Biochemist: This site is a helix crowded with glutamates, with a few nonpolar side chains among them and loops alongside. An antibody has to cover it while compensating for the water it strips from those carboxylates. The target is a bacterial HicB family antitoxin from a type II toxin-antitoxin system.

Its sequence is: MIEYKGYIGVFEFNPDINLYHGTVINTHDMITFCGASTAELREEMQKSIEVYLEVCEEEGKAPDKPFSGTFEV

The starting antibody Fv is: VH: QVQLQESGPGLVQPSQSLSITCTVSGFSLTKYSVHWVRQSPGKGLEWLGVIFRKGATNYNAAFISRLSISKDNSKSQVFFKMNSLQTNDTAIYFCVRGDRSRPDDVYWGQGTLVTVSA VL: DVLMTQTPLSLPVSLGDQASISCRSSQTPSMLKGSDYLEWYLQKPGQSPKLLIYKVSNRASGVPDRFSGSGSGTDFTLKISRVEAADLGVYYCFQLGMLPATFGGGTKLEIK

Modelled complex:
């Protein structure tokens, strides 16, 4: 798991495209990220969250607050 | 009064880099995102990428390996750089101001033709 | 990425006819719940594209009421109730609800 600004990301390797695919699990809005290695995933998640926050601001929507807890989304 | 104006090289040789500057007036780059779009005879309109007001970027997956968008808020300029051009990159390149909170308030630049030829 | 499939590629009409253009997305184009960011543009030769419809069904300022947009989910439609000569050109749908944003392939509206 990776954490950034309270958002929790999980990831798995996709052998069909040889990339890791990640998803934020503690929001209702859809935030995803990809990377070629686990070393890249933290930076890619950070970039995707910053884009998400900018989209929310541009739309005039409050971003989802990350949910507390280890299992619920 | 809102204007976007693209300035590019016109002609580029294959394998070279393309740099286009979008100069904006009538609004602040700290308040609006700028998108890049191109138009070619074979593919019509293609969305290339965006730079948001706080500097986050997102790119079309087909271009992400060779495309970089940046800006200088104090100069009211957005910079588009694409490496490794080929002849099928010949297109009119536009910068576009959008606003999700006022989505009918969309402004396009006039476009700049870039021809990639030996 | 969201693929936008636009049909037909060419739409020949007589002036005064109704025209209908379809745009279908490969998935619902909505990162933010409840936000369908689907637009329609008209481009005439030598001009930048002009926004006609935003957020599926809202006409942009100055766009005549003979233009209407509709749809939900993955299926979207632009209708022109009485085609005029000024309406001829290429129509594009565009989604900005998911990033990367995507255009449809275009529909040329032309006289029979």
């Amino acid at each position: 798991m990776i954490e950034y600004k309270g958002y929790i990301g999980v990831f798995e390797f996709n052998p069909d495209i040889n990339l890791y695919h990640g998803t934020v699990i503690n929001t209702h809005d859809m935030i995803t990220f990809c990377g070629a290695s686990t070393a890249e995933l933290r930076e890619e998640m950070q970039k995707s969250i910053e884009v998400y926050l900018e989209v929310c601001e541009e739309e005039g929507k409050a971003p989802d607050k990350p949910f507390s807890g280890t299992f619920e989304v | 009064q809102v204007q976007l104006q693209e300035s590019g090289p016109g002609l580029v040789q294959p394998s070279q880099s393309l740099s286009i500057t979008c100069t904006v007036s009538g609004f602040s780059l700290t308040k609006y995102s700028v998108h890049w779009v191109r138009q070619s005879p074979g593919k019509g309109l293609e969305w290339l990428g965006v730079i948001f007001r706080k500097g986050a970027t997102n790119y079309n997956a087909a271009f992400i390996s060779r495309l970089s968008i940046s800006k200088d808020n104090s100069k009211s300029q957005v910079f588009f750089k694409m490496n490794s051009l080929q002849t099928n990159d010949t297109a009119i390149y536009f910068c576009v101001r959008g606003d999700r909170s006022r989505p009918d308030d969309v402004y396009w630049g006039q476009g700049t033709l870039v021809t990639v030829s030996a | 990425d969201v693929l936008m499939t636009q049909t037909p590629l060419s739409l020949p009409v007589s002036l005064g006819d109704q025209a209908s253009i379809s745009c279908r997305s490969s998935q619902t184009p909505s990162m933010l719940k409840g936000s369908d960011y689907l637009e329609w543009y008209l481009q005439k030769p030598g001009q930048s594209p002009k926004l006609l419809i935003y957020k599926v069904s809202n006409r942009a300022s100055g766009v005549p009421d003979r233009f209407s947009g509709s749809g939900s989910g993955t299926d979207f439609t632009l209708k022109i109730s009485r085609v005029e000569a000024a309406d001829l050109g290429v129509y594009y749908c565009f989604q900005l609800g998911m990033l990367p944003a995507t255009f449809g392939g275009g529909t040329k509206l032309e006289i029979k």

Structural biologist: Every structure and binding effect here is computed, and none of these antibodies has been made or assayed. Numbering runs sequentially along each chain, without an antibody scheme. Each mutant is compared with the template, meaning the best design so far.

Biochemist: Heavy R100, in CDR-H3, lies against target V55, E58 and E59 and forms a salt bridge with E58. Is R100K worth synthesizing for tighter binding?

Structural biologist: No, it is predicted to bind worse. Lysine only grazes the glutamates, and heavy S101 loses its backbone hydrogen bond to target E58. Positive charge alone seems insufficient; arginine's reach and flat guanidinium group probably matter.

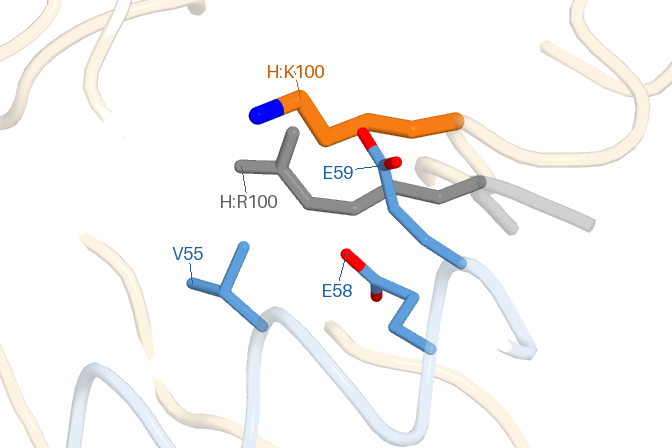
Heavy R100K is shown with the old side chain in gray, the new one in orange, and target V55, E58 and E59 in blue. In every panel, a dashed line is a polar contact in that particular model; a bond that most other predictions lack is treated as absent in the text.

Biochemist: Heavy G55, in CDR-H2, hydrogen-bonds through its backbone to target E54. Does G55S improve complementarity?

Structural biologist: No, predicted binding is about the same. Serine keeps that bond, which needs no side chain. Heavy D99 comes near the like-charged target E58, apparently at little cost.

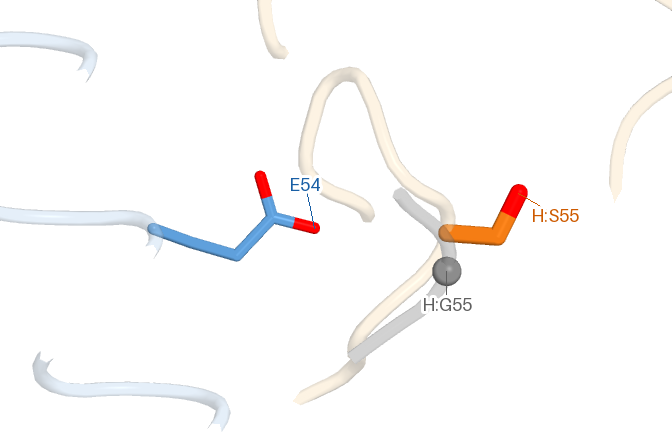
Heavy G55S is shown beside target E54.

Biochemist: Back at heavy R100, with its hold on target V55, E58 and E59, how does R100G compare with the template?

Structural biologist: Its predicted affinity falls short. No reliable bound arrangement emerges, so I can only infer that removing the side chain forfeits its packing and charge pairing.

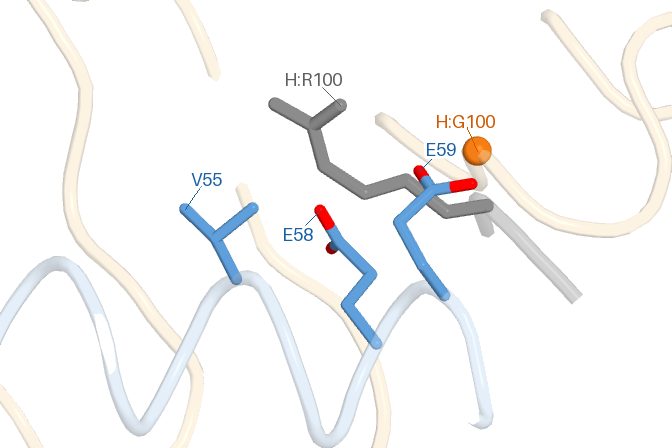
Heavy R100G is shown with target V55, E58 and E59.

Biochemist: Heavy A56, in CDR-H2, touches target E50, V51 and E54, and its backbone hydrogen-bonds to E54. Would A56Y be preferred over the template?

Structural biologist: No, neither is predicted to bind better. Tyrosine keeps only the target E50 contact. Heavy K54 loses its salt bridge to target E57, heavy G55 its bond to target E54, and light L32 its contact with target D29. A new salt bridge from heavy R53 to target E54 may partly compensate.

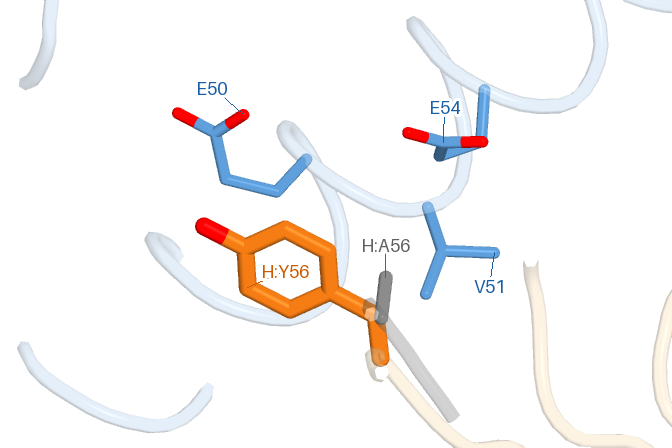
Heavy A56Y is shown with target E50, V51 and E54.

Biochemist: Heavy F52, also in CDR-H2, rests on target V51, E54 and V55. Does F52I strengthen or weaken the complex?

Structural biologist: It weakens it greatly in the prediction, leaving no trustworthy placement from which to read contacts. A shorter, branched side chain probably cannot cover those valines as a flat ring does.

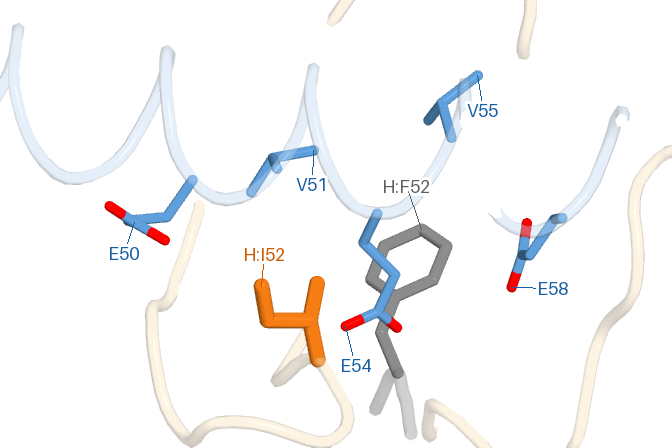
Heavy F52I is shown with target E50, V51, E54, V55 and E58.

Biochemist: I'm thinking about heavy R100I, a nonpolar replacement where arginine meets target V55, E58 and E59. Worth it?

Structural biologist: Probably not; binding is predicted to fall sharply, and the bound geometry is uncertain. Taken with lysine and glycine, this suggests the position needs arginine's combination of length, charge and hydrogen bonding.

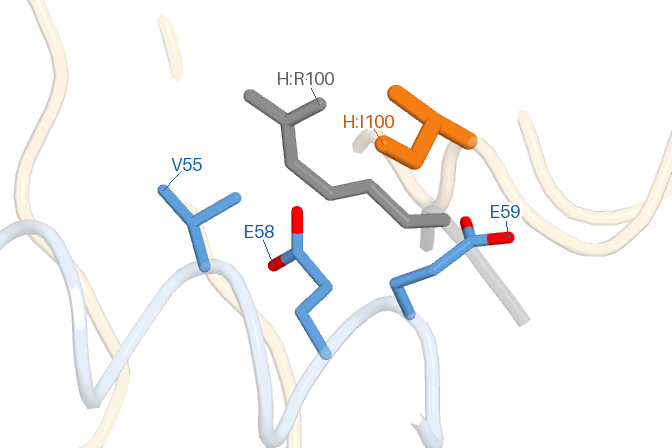
Heavy R100I is shown with target V55, E58 and E59.

Biochemist: Heavy F52Y adds a hydroxyl to the ring covering target V51, E54 and V55. Is it worth making for tighter binding?

Structural biologist: Probably not; computed binding looks unchanged. Tyrosine lies on target E54, V55 and E58. Heavy S33 gains a backbone hydrogen bond to target E58, and heavy R100 switches its salt bridge from target E58 to E59. Given the isoleucine result, the aromatic ring seems to be what counts.

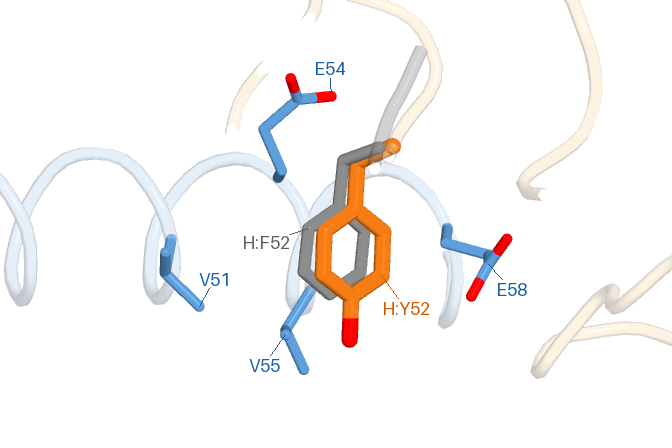
Heavy F52Y is shown with target V51, E54, V55 and E58.

Biochemist: Heavy G98, in CDR-H3, only brushes target E58. Does G98V improve the fit?

Structural biologist: Yes, predicted binding improves, and this mutant becomes the template. Valine also makes little contact, while heavy R100 trades its salt bridge with target E58 for a backbone hydrogen bond. The contacts don't clearly explain the gain; replacing a flexible glycine may steady the loop.

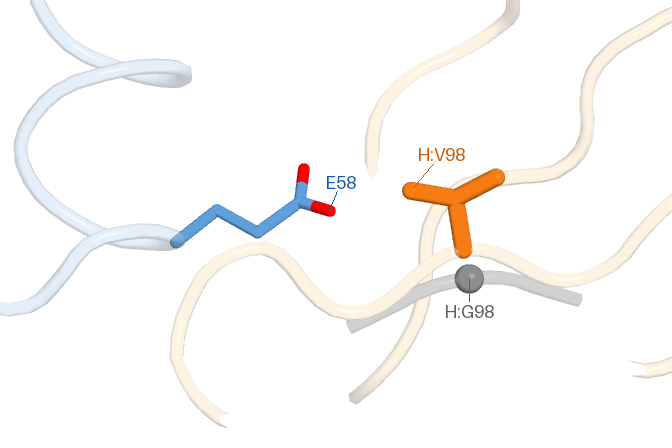
Heavy G98V is shown beside target E58.

Biochemist: Light Y37, in CDR-L1, makes glancing contact with target E59. How does Y37H compare with the template in affinity?

Structural biologist: It is predicted to outperform it, so Y37H joins heavy G98V in the template. Histidine settles against target E59 and hydrogen-bonds to it. The smaller side chain may fit better beside that glutamate, though this mutant cannot separate fit from hydrogen bonding.

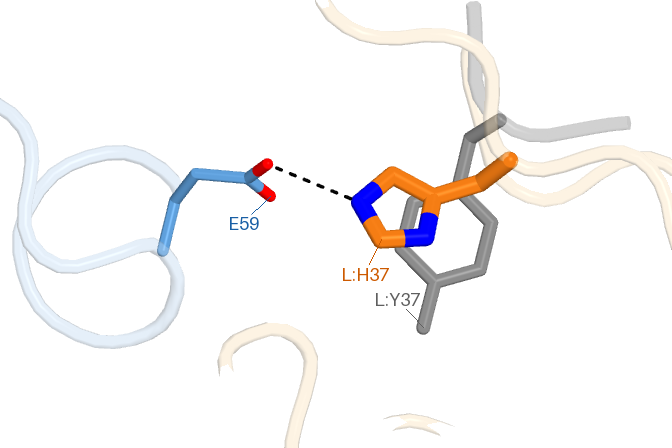
Light Y37H is shown beside target E59.

Biochemist: Heavy D104, in CDR-H3, has no lasting contact with the target. Would D104E be preferred for engaging it?

Structural biologist: No, neither has a predicted edge. Glutamate makes no steady contact either and keeps the same charge, so the interface probably sees little difference.

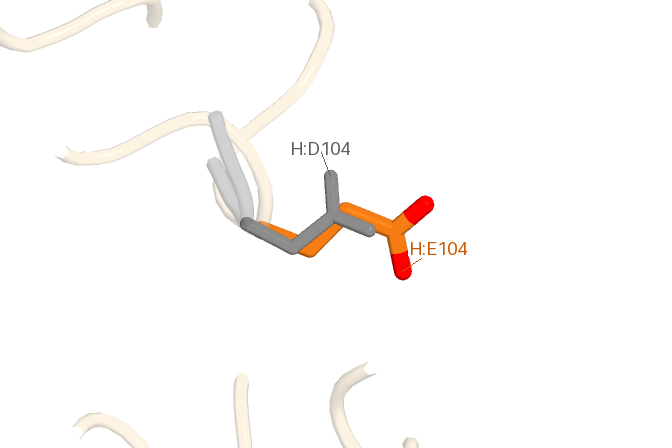
Heavy D104E is shown with no target residue close enough to draw.

Biochemist: Heavy R53, in CDR-H2, lies against target E57 and now forms a salt bridge with it. Does R53Y strengthen or weaken the complex?

Structural biologist: It weakens the modelled complex. Tyrosine touches target E57 and E58 but cannot pair charges with them. Heavy G55 also loses its bond to target E54, and heavy A56 its contact with target V51, so the cost may reflect both lost charge and a disturbed loop.

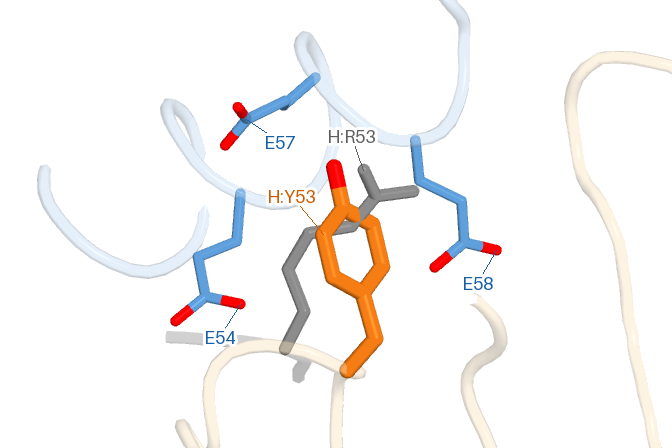
Heavy R53Y is shown with target E54, E57 and E58.

Biochemist: Light L96, in CDR-L3, makes no consistent target contact. Is L96H worth it?

Structural biologist: Not for binding; no change is expected. Histidine doesn't engage the target either, presumably because this position lies outside the contact surface.

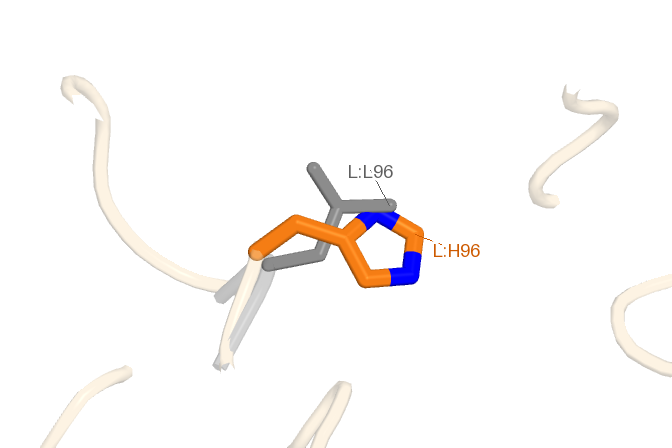
Light L96H is shown with no target residue near enough to include.

Biochemist: Light P29, in CDR-L1, also lacks a steady target contact. Is P29I worth synthesizing to gain affinity?

Structural biologist: Probably not; predicted binding stays level. Isoleucine finds no stable partner, although light T28 now touches target M30 and light K33 touches target H28. Those peripheral contacts seem to add little.

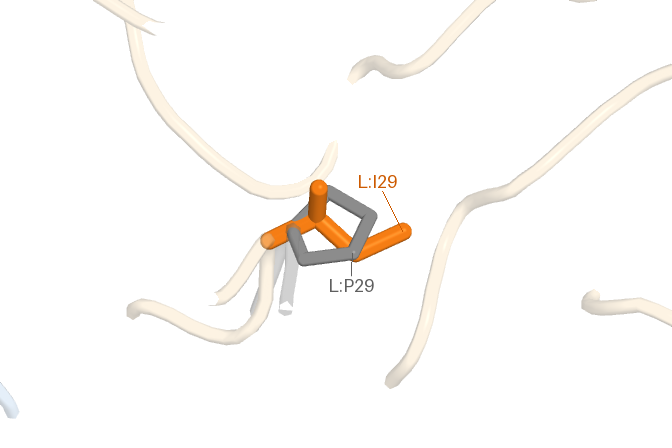
Light P29I is shown with no target residue within drawing range.

Biochemist: Light L32, in the same loop, nestles among target D29, Y52, V55, C56, E59 and K61. Does L32I improve complementarity?

Structural biologist: No, computed binding is essentially unchanged. Isoleucine keeps all those contacts except target Y52, while heavy R100 loses the salt bridge it makes to target E59 in the template. A similar aliphatic side chain apparently fills the space adequately.

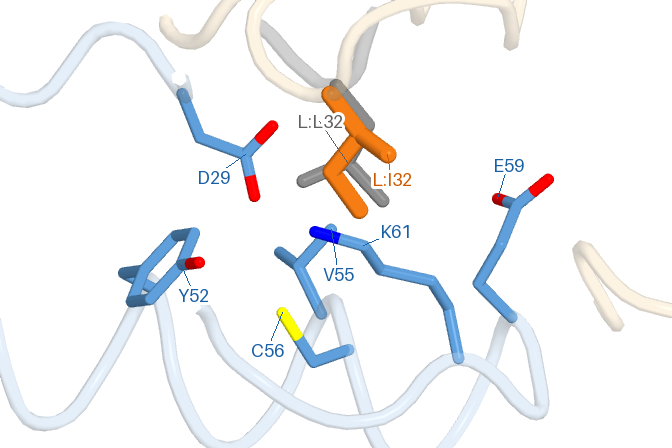
Light L32I is shown with target D29, Y52, V55, C56, E59 and K61.

Biochemist: Light H37 rests on target E59 and hydrogen-bonds to it. How does H37L compare with the template?

Structural biologist: It matches it closely in predicted affinity, so histidine stays. Leucine hardly reaches target E59, though heavy S101 gains contact there. The hydrogen bond therefore looks dispensable, and the earlier gain may owe more to removing tyrosine's bulk.

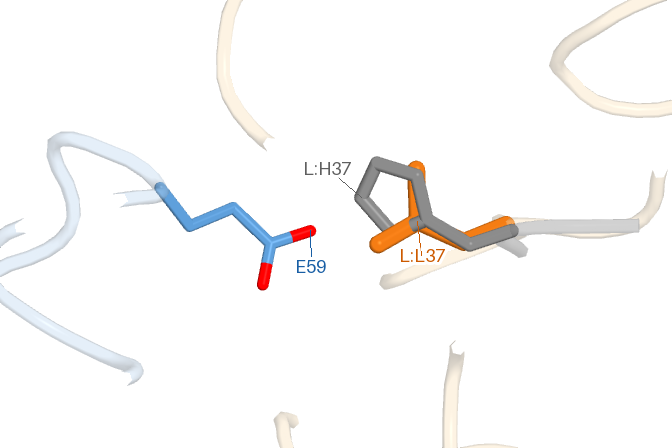
Light H37L is shown beside target E59.

Biochemist: Light S35, in CDR-L1, also hydrogen-bonds to target E59. Would S35R be preferred over the template?

Structural biologist: No, they are expected to bind about equally. Arginine lies against target E59 and K61 and forms a salt bridge with E59, but heavy R100 loses its own bridge to that glutamate. One arginine may simply be displacing the other.

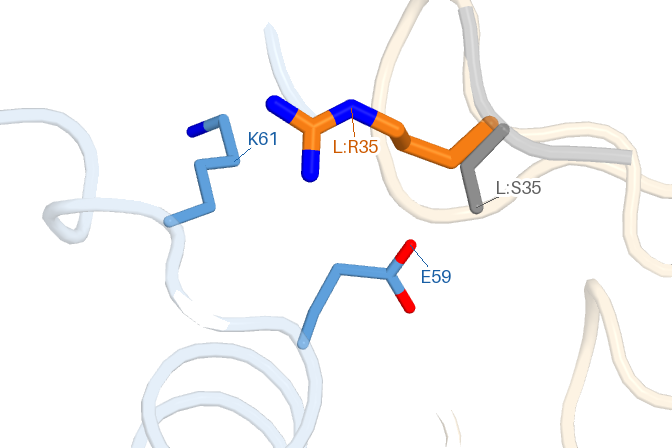
Light S35R is shown with target E59 and K61.

Biochemist: Light L32D puts a carboxylate where leucine contacts target D29, Y52, V55, C56, E59 and K61. Does that strengthen or weaken the complex?

Structural biologist: It is predicted to weaken it. Aspartate pairs with target K61 but gives up the packing and sits near the negative target D29. Backbone hydrogen bonds from light M31 to target M30 and from light K33 to target D29 disappear too. Since isoleucine is tolerated, lost nonpolar contact and charge repulsion are the likely causes.

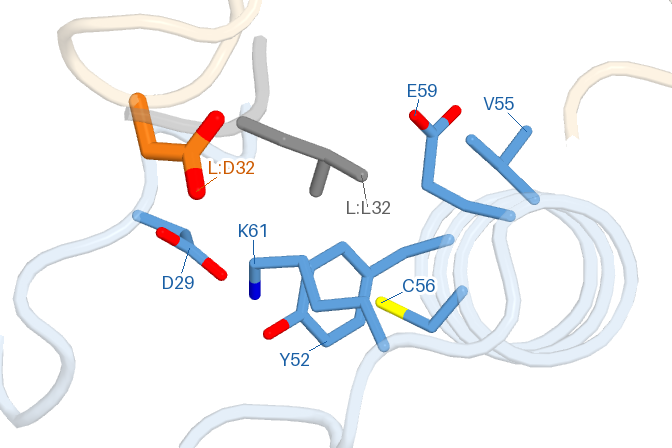
Light L32D is shown with target D29, Y52, V55, C56, E59 and K61.

Biochemist: Heavy S33, in CDR-H1, hydrogen-bonds to target E58. Is S33G worth it?

Structural biologist: Not for binding, which is expected to stay about the same. Glycine only skims target E58, and heavy R100 loses its salt bridge to target E59. The contacts don't explain why these losses cost so little.

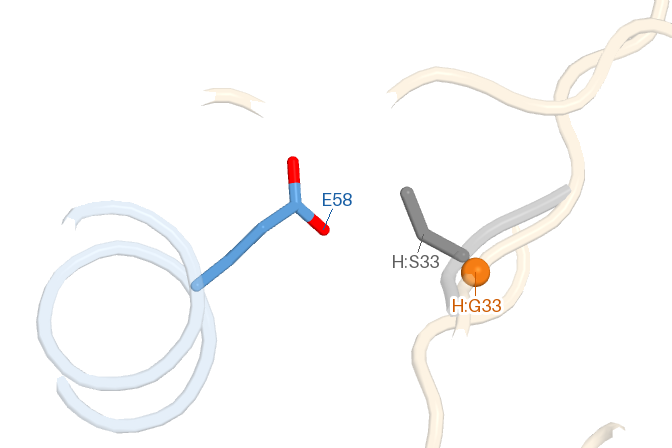
Heavy S33G is shown beside target E58.

Biochemist: Which design comes out best overall?

Structural biologist: Heavy G98V + light Y37H. It is predicted to bind far better than the starting antibody, with moderate confidence in the modelled interface.

Its sequence is: VH: QVQLQESGPGLVQPSQSLSITCTVSGFSLTKYSVHWVRQSPGKGLEWLGVIFRKGATNYNAAFISRLSISKDNSKSQVFFKMNSLQTNDTAIYFCVRVDRSRPDDVYWGQGTLVTVSA VL: DVLMTQTPLSLPVSLGDQASISCRSSQTPSMLKGSDHLEWYLQKPGQSPKLLIYKVSNRASGVPDRFSGSGSGTDFTLKISRVEAADLGVYYCFQLGMLPATFGGGTKLEIK

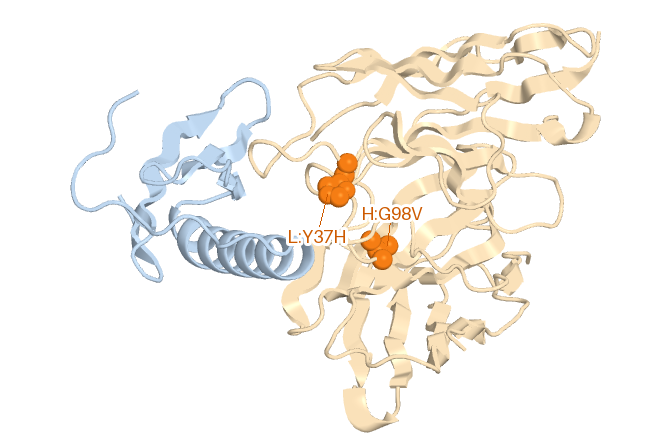
The whole final complex is shown with the target in pale blue, the binder in pale orange, and the side chains of heavy G98V + light Y37H as orange spheres.

Biochemist: What does this target want from a binder, then?

Structural biologist: The predictions favor nonpolar packing around target V55, with arginines meeting the surrounding glutamates. That means an aromatic ring at heavy 52, leucine or isoleucine at light 32, arginine at heavy 100 across target E58 and E59, and arginine at heavy 53 beside target E57. Backbone hydrogen bonds from CDR-H2 to target E54, CDR-H3 to target E58, and CDR-L1 to target D29 and M30 complete the modelled interface.

They also favor valine over glycine at heavy 98 and histidine over tyrosine at light 37, where leucine does about as well. Both positions start with little target contact, so the margins of an interface deserve attention.

They argue against lysine, glycine and especially isoleucine at heavy 100, isoleucine at heavy 52, tyrosine at heavy 53, and aspartate at light 32. Even on this acidic surface, another positive charge at light 35 brings no predicted gain, perhaps because its glutamate already has a partner.